Student: The target is a GNAT family N-acetyltransferase, with this sequence: MGRLIRLDRTGHTTLTEWSATDPEAHETAAAAFRRELDSGMLASAPQADGTAEVVRELPVDAELVVLRRPIAGG

The starting minibinder is: DLSDDFEITIKEIIETKDGKYTFLFLEAENKNGNKYYFALEIKRDDDGKLSGELYGPFSKESSEEVVEIIKKLFNA

Predicted complex (target, then binder):
């Protein structure tokens, strides 16, 4: 189960969810993800090494993707 | 002056292992006892320069939820 969460003024908003076994849900989530990136958001996913990898496509097998406002250079 | 008389407490500090991103979770209390919650994200560039983004004000519950999200994101 994957969750696309945006950090915002209210704290956070869950925009969509998907699973690896539901390609249609993933396609819907990817469209929402694309819209957020087009609006200028930074997307990251957990990395085992603790660095929070920047992602440019919505990973099918990720459990969490977080959108936040970019800080200059980021 | 509305900018005066806040007491700031850092409730949590959550950082990526490479130190590139740090979240400071802040509680600001005014003299009337009203509390406001913020998250300050700090980015450190390759030259060591710091830049920040402030989120909030949150409710206490929303602030605690964002803490858990950032812990998961940074594997902290």
């Amino acid at each position: 189960m994957g969750r696309l969460i945006r950090l915002d003024r209210t704290g956070h908003t869950t925009l969509t969810e998907w699973s690896a076994t539901d390609p249609e849900a993933h396609e819907t989530a990817a469209a929402a993800f694309r819209r957020e990136l087009d609006s200028g958001m930074l997307a990251s996913a957990p990395q085992a090494d603790g660095t929070a990898e920047v992602v440019r496509e919505l990973p099918v097998d990720a459990e969490l993707v977080v959108l936040r406002r970019p800080i200059a250079g980021g | 002056d509305l900018s005066d008389d806040f007491e700031i407490t850092i409730k949590e500090i959550i950082e990526t292992k490479d130190g590139k991103y740090t979240f400071l979770f802040l509680e600001a209390e005014n003299k009337n006892g009203n509390k406001y919650y913020f998250a300050l994200e700090i980015k450190r560039d390759d030259d060591g320069k710091l830049s920040g983004e402030l989120y909030g004000p949150f409710s206490k519950e929303s602030s605690e939820e964002v803490v858990e999200i950032i812990k998961k994101l940074f594997n902290a």

Tutor: Every structure and outcome here is a computed prediction, with nothing measured in a lab.

Student: Does E41N/I70F/L73A weaken binding?

Tutor: Yes, it is predicted to, severely. In the starting design, our reference, binder Glu41 forms a salt bridge with target Arg68, and binder Leu73 nestles against target Ser44, Ala45, Pro46, Ala52 and Val66. Binder Ile70 only grazes target Leu7. Losing the charge and most of the leucine could both hurt, but the mutant cannot be placed reliably, and the three effects cannot be separated.

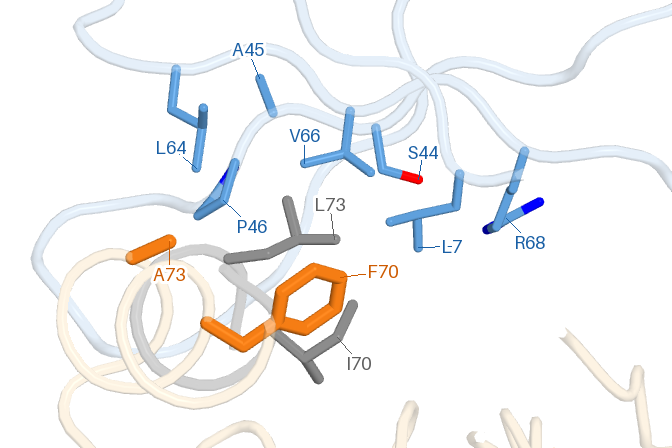
L73A and I70F near target Leu7, Ser44 to Pro46, Leu64, Val66 and Arg68, with old side chains gray, new ones orange and target residues blue. The close-ups each come from a single predicted structure, whose polar contacts are dashed; the description keeps to bonds found in a majority of the models.

Student: Is binding better after F23H/E53K/F74G, or not?

Tutor: Not. It is predicted to be far worse, with no dependable binding geometry. In the reference, binder Phe23 rests on target Leu7, binder Phe74 on target Ala52, and binder Glu53 on target Arg69 and Ile71. The mutant gives up two hydrophobic side chains and would put a positive charge near an arginine, any of which might contribute.

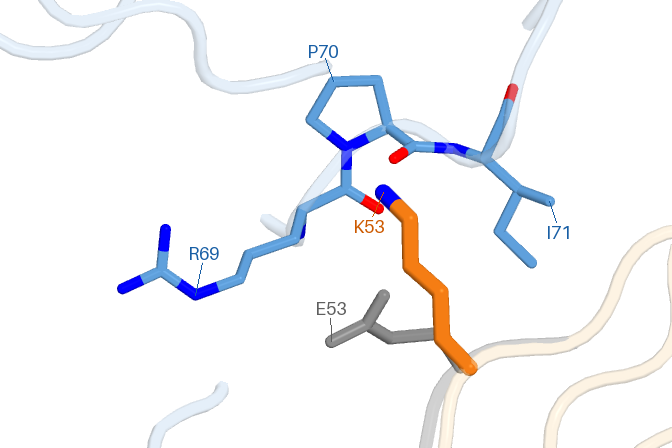
E53K laid onto the earlier design's pose, beside target Arg69, Pro70 and Ile71.

Student: Does G52S bring about stronger binding than the reference?

Tutor: No; predicted binding matches the reference. Binder Gly52, in the fourth strand, only brushes target Ile71, and serine does the same. Glycine stays.

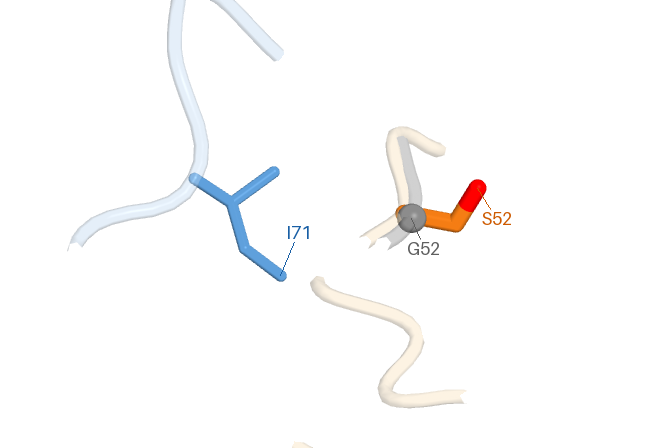
G52S beside target Ile71.

Student: Is the F58W mutant better, worse or the same for binding?

Tutor: Better, by prediction, and it becomes the reference. Binder Phe58, in a loop, lies against target Arg9, Thr10 and Gly11. Tryptophan keeps the Gly11 contact and hydrogen-bonds to the backbone of target Asp8. Its ring has an NH that phenylalanine lacks, which probably suits this target loop. Elsewhere, binder Phe23 gains contact with target Arg68, and binder Val66 with target Leu7.

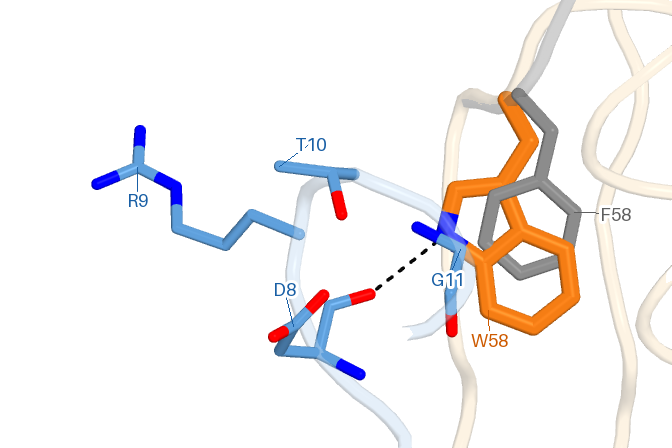
F58W beside target Asp8, Arg9, Thr10 and Gly11.

Student: Does Y55L/V66L/I69Y weaken binding?

Tutor: Yes, modelled binding drops sharply. Binder Tyr55 contacts target Leu7 and hydrogen-bonds to the backbone of target Arg69. On the binder's helix, Val66 and Ile69 together cover target Ile5, Leu7, Gly11 and His12. Leucine lacks tyrosine's hydroxyl, and the larger helix residues may crowd the target, but that is conjecture because the mutant's placement is uncertain.

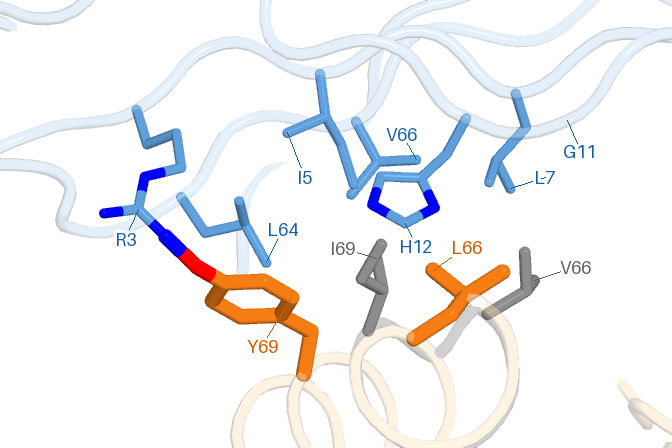
I69Y and V66L near target Arg3, Ile5, Leu7, Gly11, His12, Leu64 and Val66.

Student: Is binding better after A39M/E53Q/A76Q, or not?

Tutor: Better, yes, in the prediction. In the reference, binder Glu53 forms a salt bridge with target Arg69. Gln53 instead hydrogen-bonds to that residue's backbone, while staying against target Ile71. Binder Met39, in the third strand, just reaches target Leu7, where alanine had no steady contact, and binder position 76 has none before or after.

Binder Phe74 also gains contact with target Thr51, while binder Thr16 loses it. Binder Phe23 leaves target Leu7, and binder Lys17 loses its backbone hydrogen bond to target Gly50. The glutamine's bond or the methionine's reach could help, but neither is tested alone. All three mutations join F58W in the reference.

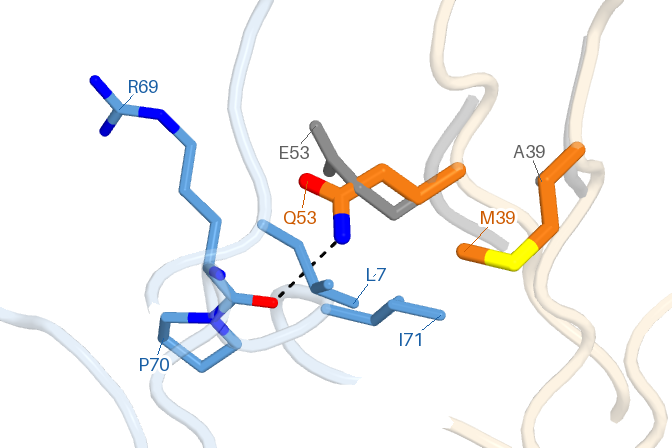
E53Q and A39M near target Leu7, Arg69, Pro70 and Ile71.

Student: Does D47N give stronger binding than this reference?

Tutor: No; computed binding is about level. This binder loop position has no lasting contact with the target as either aspartate or asparagine, so its charge seems to matter little. Asp47 stays.

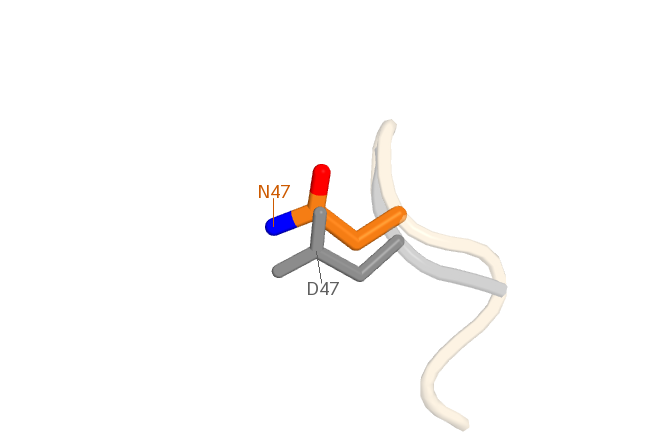
D47N, with no target residue close enough to be drawn.

Student: On the current reference, is G52S better, worse or the same?

Tutor: About the same, the prediction says. Serine again skims target Ile71 just as glycine does, even with glutamine now next door at binder position 53. It is not adopted.

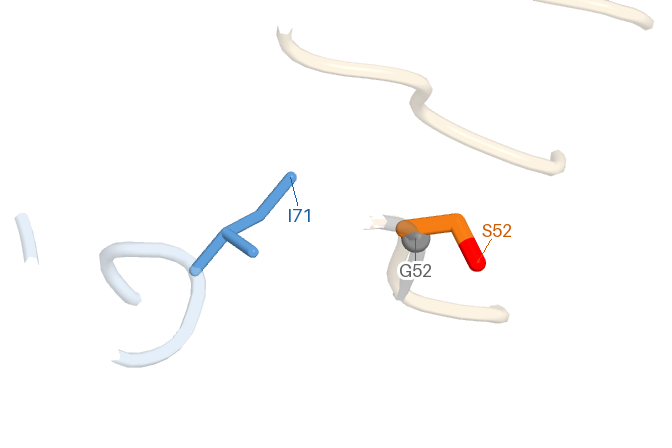
G52S next to target Ile71.

Student: Does Y55W weaken binding?

Tutor: No, predicted binding looks unaffected. In this reference, binder Tyr55 on the fourth strand makes only glancing contact with target Leu7, Arg68 and Arg69. The larger tryptophan sits more firmly against all three, but binder Lys43 loses contact with target Ile71. The gain and loss may cancel, and tyrosine stays.

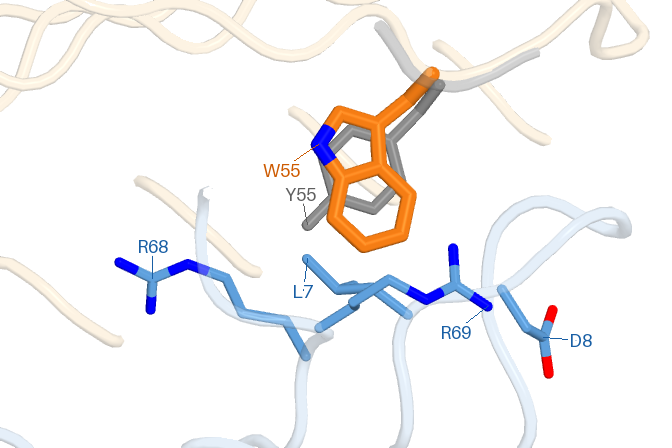
Y55W among target Leu7, Asp8, Arg68 and Arg69.

Student: Is binding better after K43N, or not?

Tutor: Not. It is expected to be worse, so lysine stays. Binder Lys43, in the third strand, lies against target Ile71, and so does asparagine, while binder Trp58 loses a contact it has in the reference with target Thr10. Lysine's long hydrocarbon stem may suit isoleucine better than a short amide does, but the contacts do not fully explain the result.

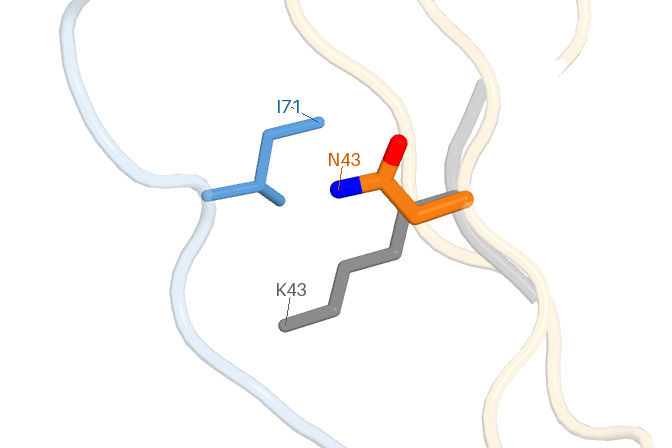
K43N beside target Ile71.

Student: Does G19N bring about stronger binding?

Tutor: No; modelled binding matches the reference. Neither glycine nor asparagine engages the target steadily from this binder loop, and the mutation is left out.

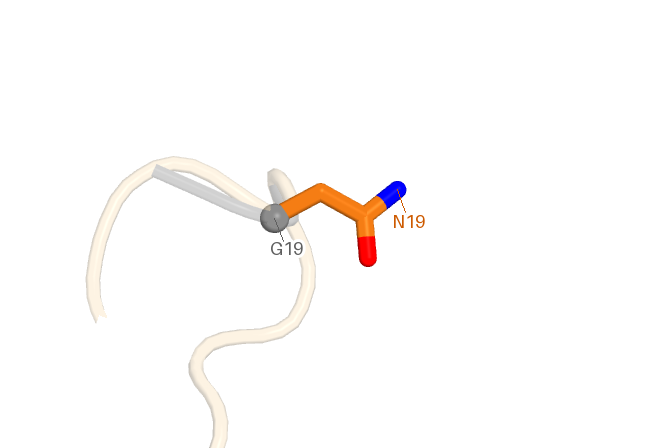
G19N, with no target residue near enough to show.

Student: Is the I8V mutant better, worse or the same as the reference?

Tutor: Much the same in predicted binding. Valine trims one carbon from binder Ile8 in the first strand, and neither residue keeps a contact with the target. Isoleucine remains.

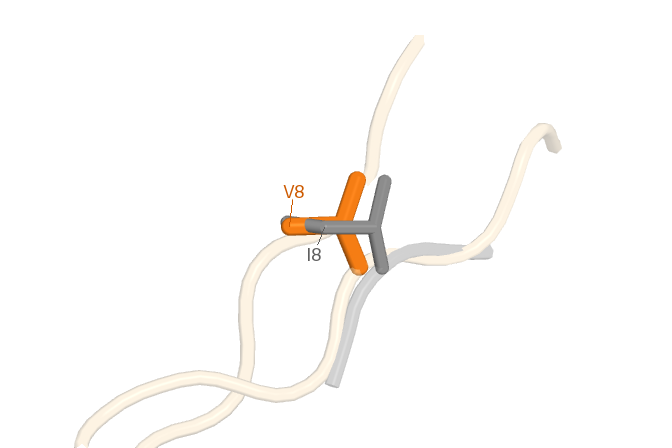
I8V, with no target residue within drawing range.

Student: Does Y55M/I69M/L73T weaken binding?

Tutor: Yes, greatly, according to the prediction, which finds no trustworthy bound arrangement. Binder Tyr55 touches the target only lightly, but binder Ile69 sits on target Ile5 and His12, and binder Leu73 fills the patch around target Pro46 and Val66. Threonine is shorter and more polar than leucine and might fill it poorly, though either methionine could also be responsible.

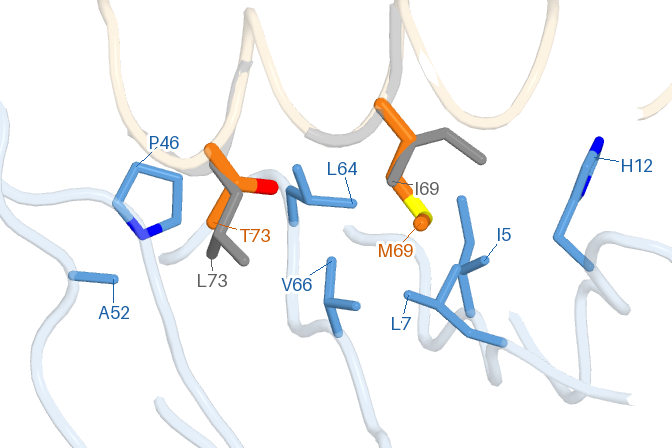
L73T and I69M laid onto the earlier design's pose, near target Ile5, Leu7, His12, Pro46, Ala52, Leu64 and Val66.

Student: Is binding better after S62A, or not?

Tutor: Not better; it is predicted to be about unchanged. Binder Ser62, in the helix, hydrogen-bonds to the backbone of target Thr10. Alanine loses that bond and only grazes target Thr10 and Gly11. Binder Gln53 gains packing against target Arg69, while binder Trp58 loses it against target Thr10. The serine's bond appears dispensable, but the reference keeps it.

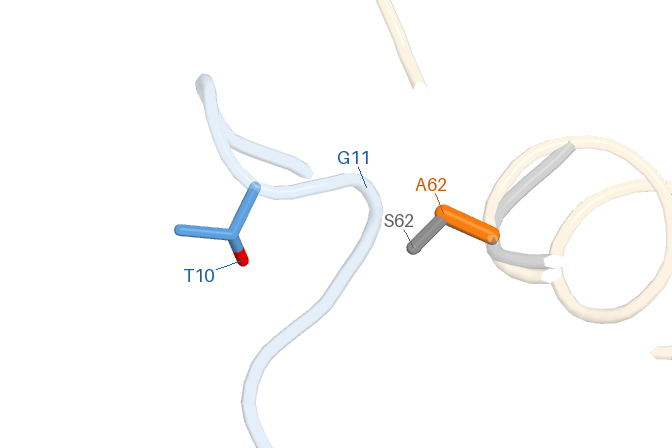
S62A beside target Thr10 and Gly11.

Student: Does K17L produce stronger binding than the reference?

Tutor: No; expected binding is similar. Binder Lys17, in a loop, leans on target Gly50, whereas leucine only brushes target Asp49 and Gly50. Those residues probably offer a hydrophobic side chain little to grip. Lysine stays.

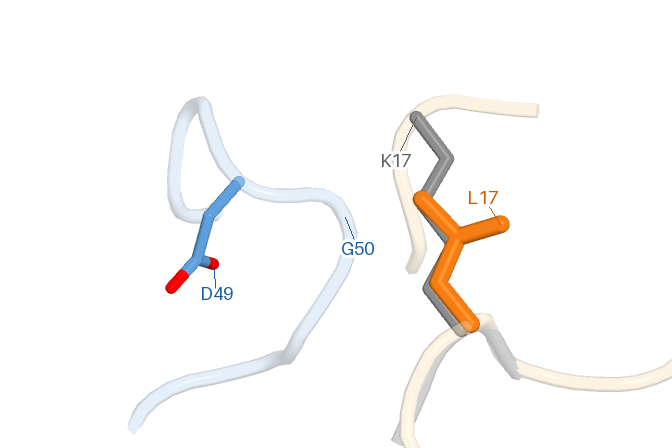
K17L beside target Asp49 and Gly50.

Student: Is N75Y better, worse or the same for binding?

Tutor: Roughly the same, as modelled. Binder Asn75, just past the helix, hydrogen-bonds to the backbone of target Ala48. Tyrosine rests against that alanine instead. It looks like an even trade, and asparagine is retained.

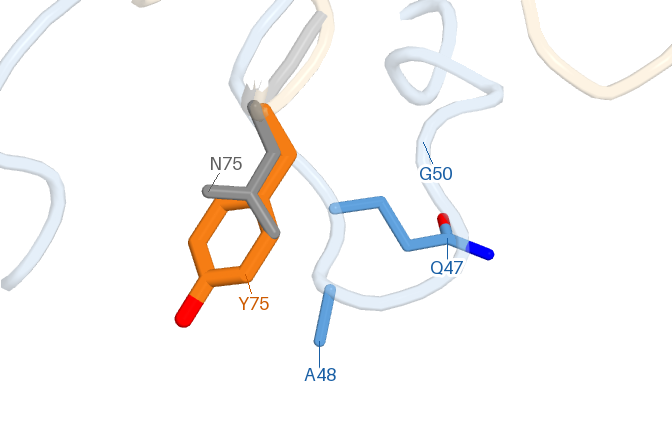
N75Y near target Gln47, Ala48 and Gly50.

Student: Does F23A/I69S/L73F weaken binding?

Tutor: Yes, predicted binding is far weaker, and the mutant has no convincing docked position. Binder Phe23 only skims target Arg68 in the reference. Serine would remove much of binder Ile69's hydrophobic cover over target Ile5 and His12, and phenylalanine may not fit binder Leu73's site around target Pro46. That site may need leucine's particular shape, but its replacements have all come with other mutations.

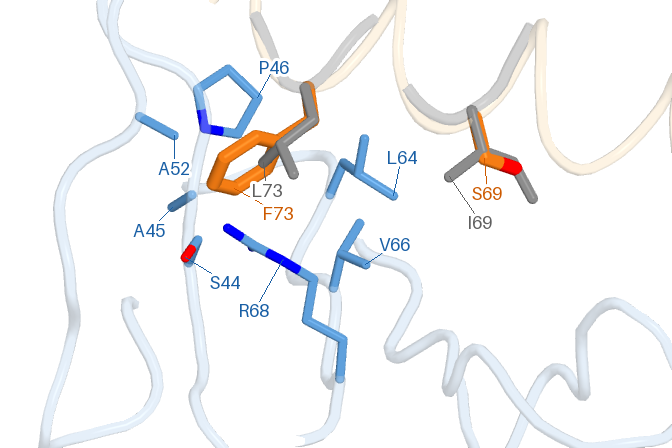
L73F and I69S laid onto the earlier design's pose, near target Ser44 to Pro46, Ala52, Leu64, Val66 and Arg68.

Student: Is binding better after E41R/E65S/F74Y, or not?

Tutor: Not. It is computed to be much worse. Binder Glu41 pairs with target Arg68, binder Glu65 hydrogen-bonds to target His12, and binder Phe74 lies on target Thr51 and Ala52. Arginine would set like charges together, serine may be too short to reach the histidine, and tyrosine adds a hydroxyl to accommodate. With no reliable structure for the mutant complex, each remains only a possible cause.

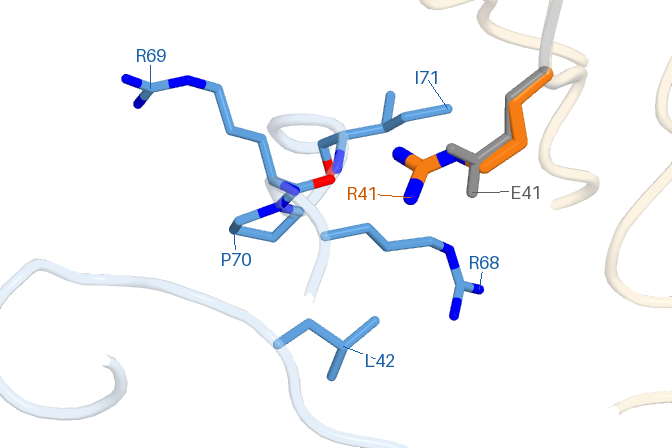
E41R near target Leu42, Arg68, Arg69, Pro70 and Ile71.

Student: Does K17N bring about stronger binding?

Tutor: No; predicted binding stays close to the reference. Asparagine keeps binder Lys17's contact with target Gly50 and adds a hydrogen bond to the backbone of target Asp49. That bond may do little more than replace one to water, and the mutation is not carried forward.

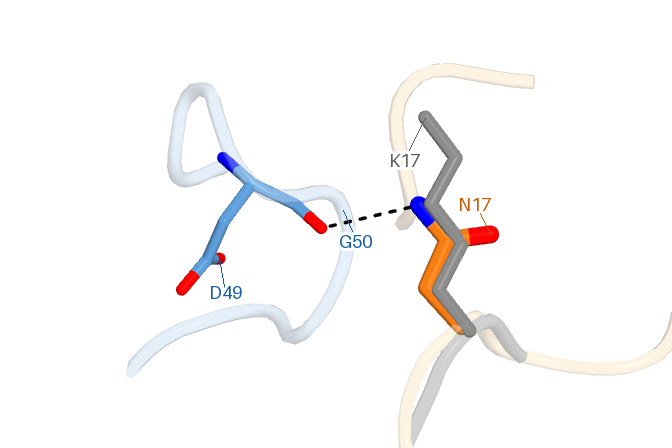
K17N beside target Asp49 and Gly50.

Student: Which design comes out best overall?

Tutor: The one carrying A39M/E53Q/F58W/A76Q. It is predicted to bind far better than the starting design, and its interface is modelled with confidence. Its sequence is: DLSDDFEITIKEIIETKDGKYTFLFLEAENKNGNKYYFMLEIKRDDDGKLSGQLYGPWSKESSEEVVEIIKKLFNQ

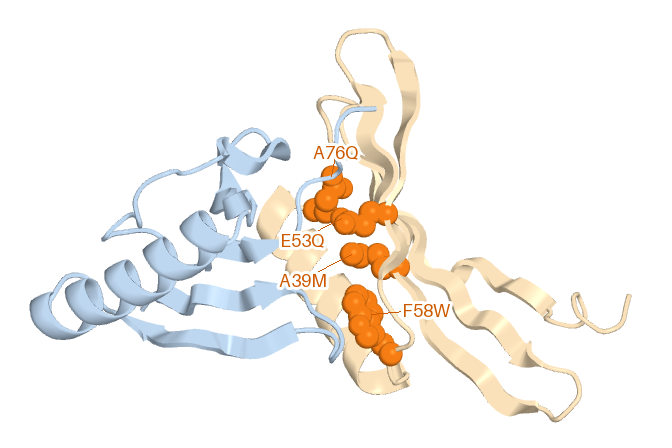
The whole final complex, with the target pale blue, the binder pale orange and the side chains that differ from the start as orange spheres.

Student: What does this target want from a binder?

Tutor: The predictions favor tryptophan at binder position 58, where it both covers the target loop at Thr10 and Gly11 and bonds to the backbone of target Asp8. That is the only gain traced to a single mutation. They also favor binder Gln53 against the backbone of target Arg69, though only as tested alongside Met39 and Gln76. Beside target Ile71, binder position 43 does better with the long lysine than with asparagine.

The favored helix presents aliphatic side chains: binder Val66 and Ile69 over target Ile5, Leu7 and His12, and binder Leu73 in the patch around target Pro46. Around them, the best design keeps binder Phe74 on target Ala52, binder Glu65 at target His12, and the acidic binder Glu41 opposite target Arg68. Avoid resizing those hydrophobic residues or removing those charges several at a time, since such combinations sharply lower predicted binding, although each position's share is unknown. The single changes tried at binder positions 8, 17, 19, 47, 52, 55, 62 and 75 make little predicted difference, even when they add a contact or a hydrogen bond.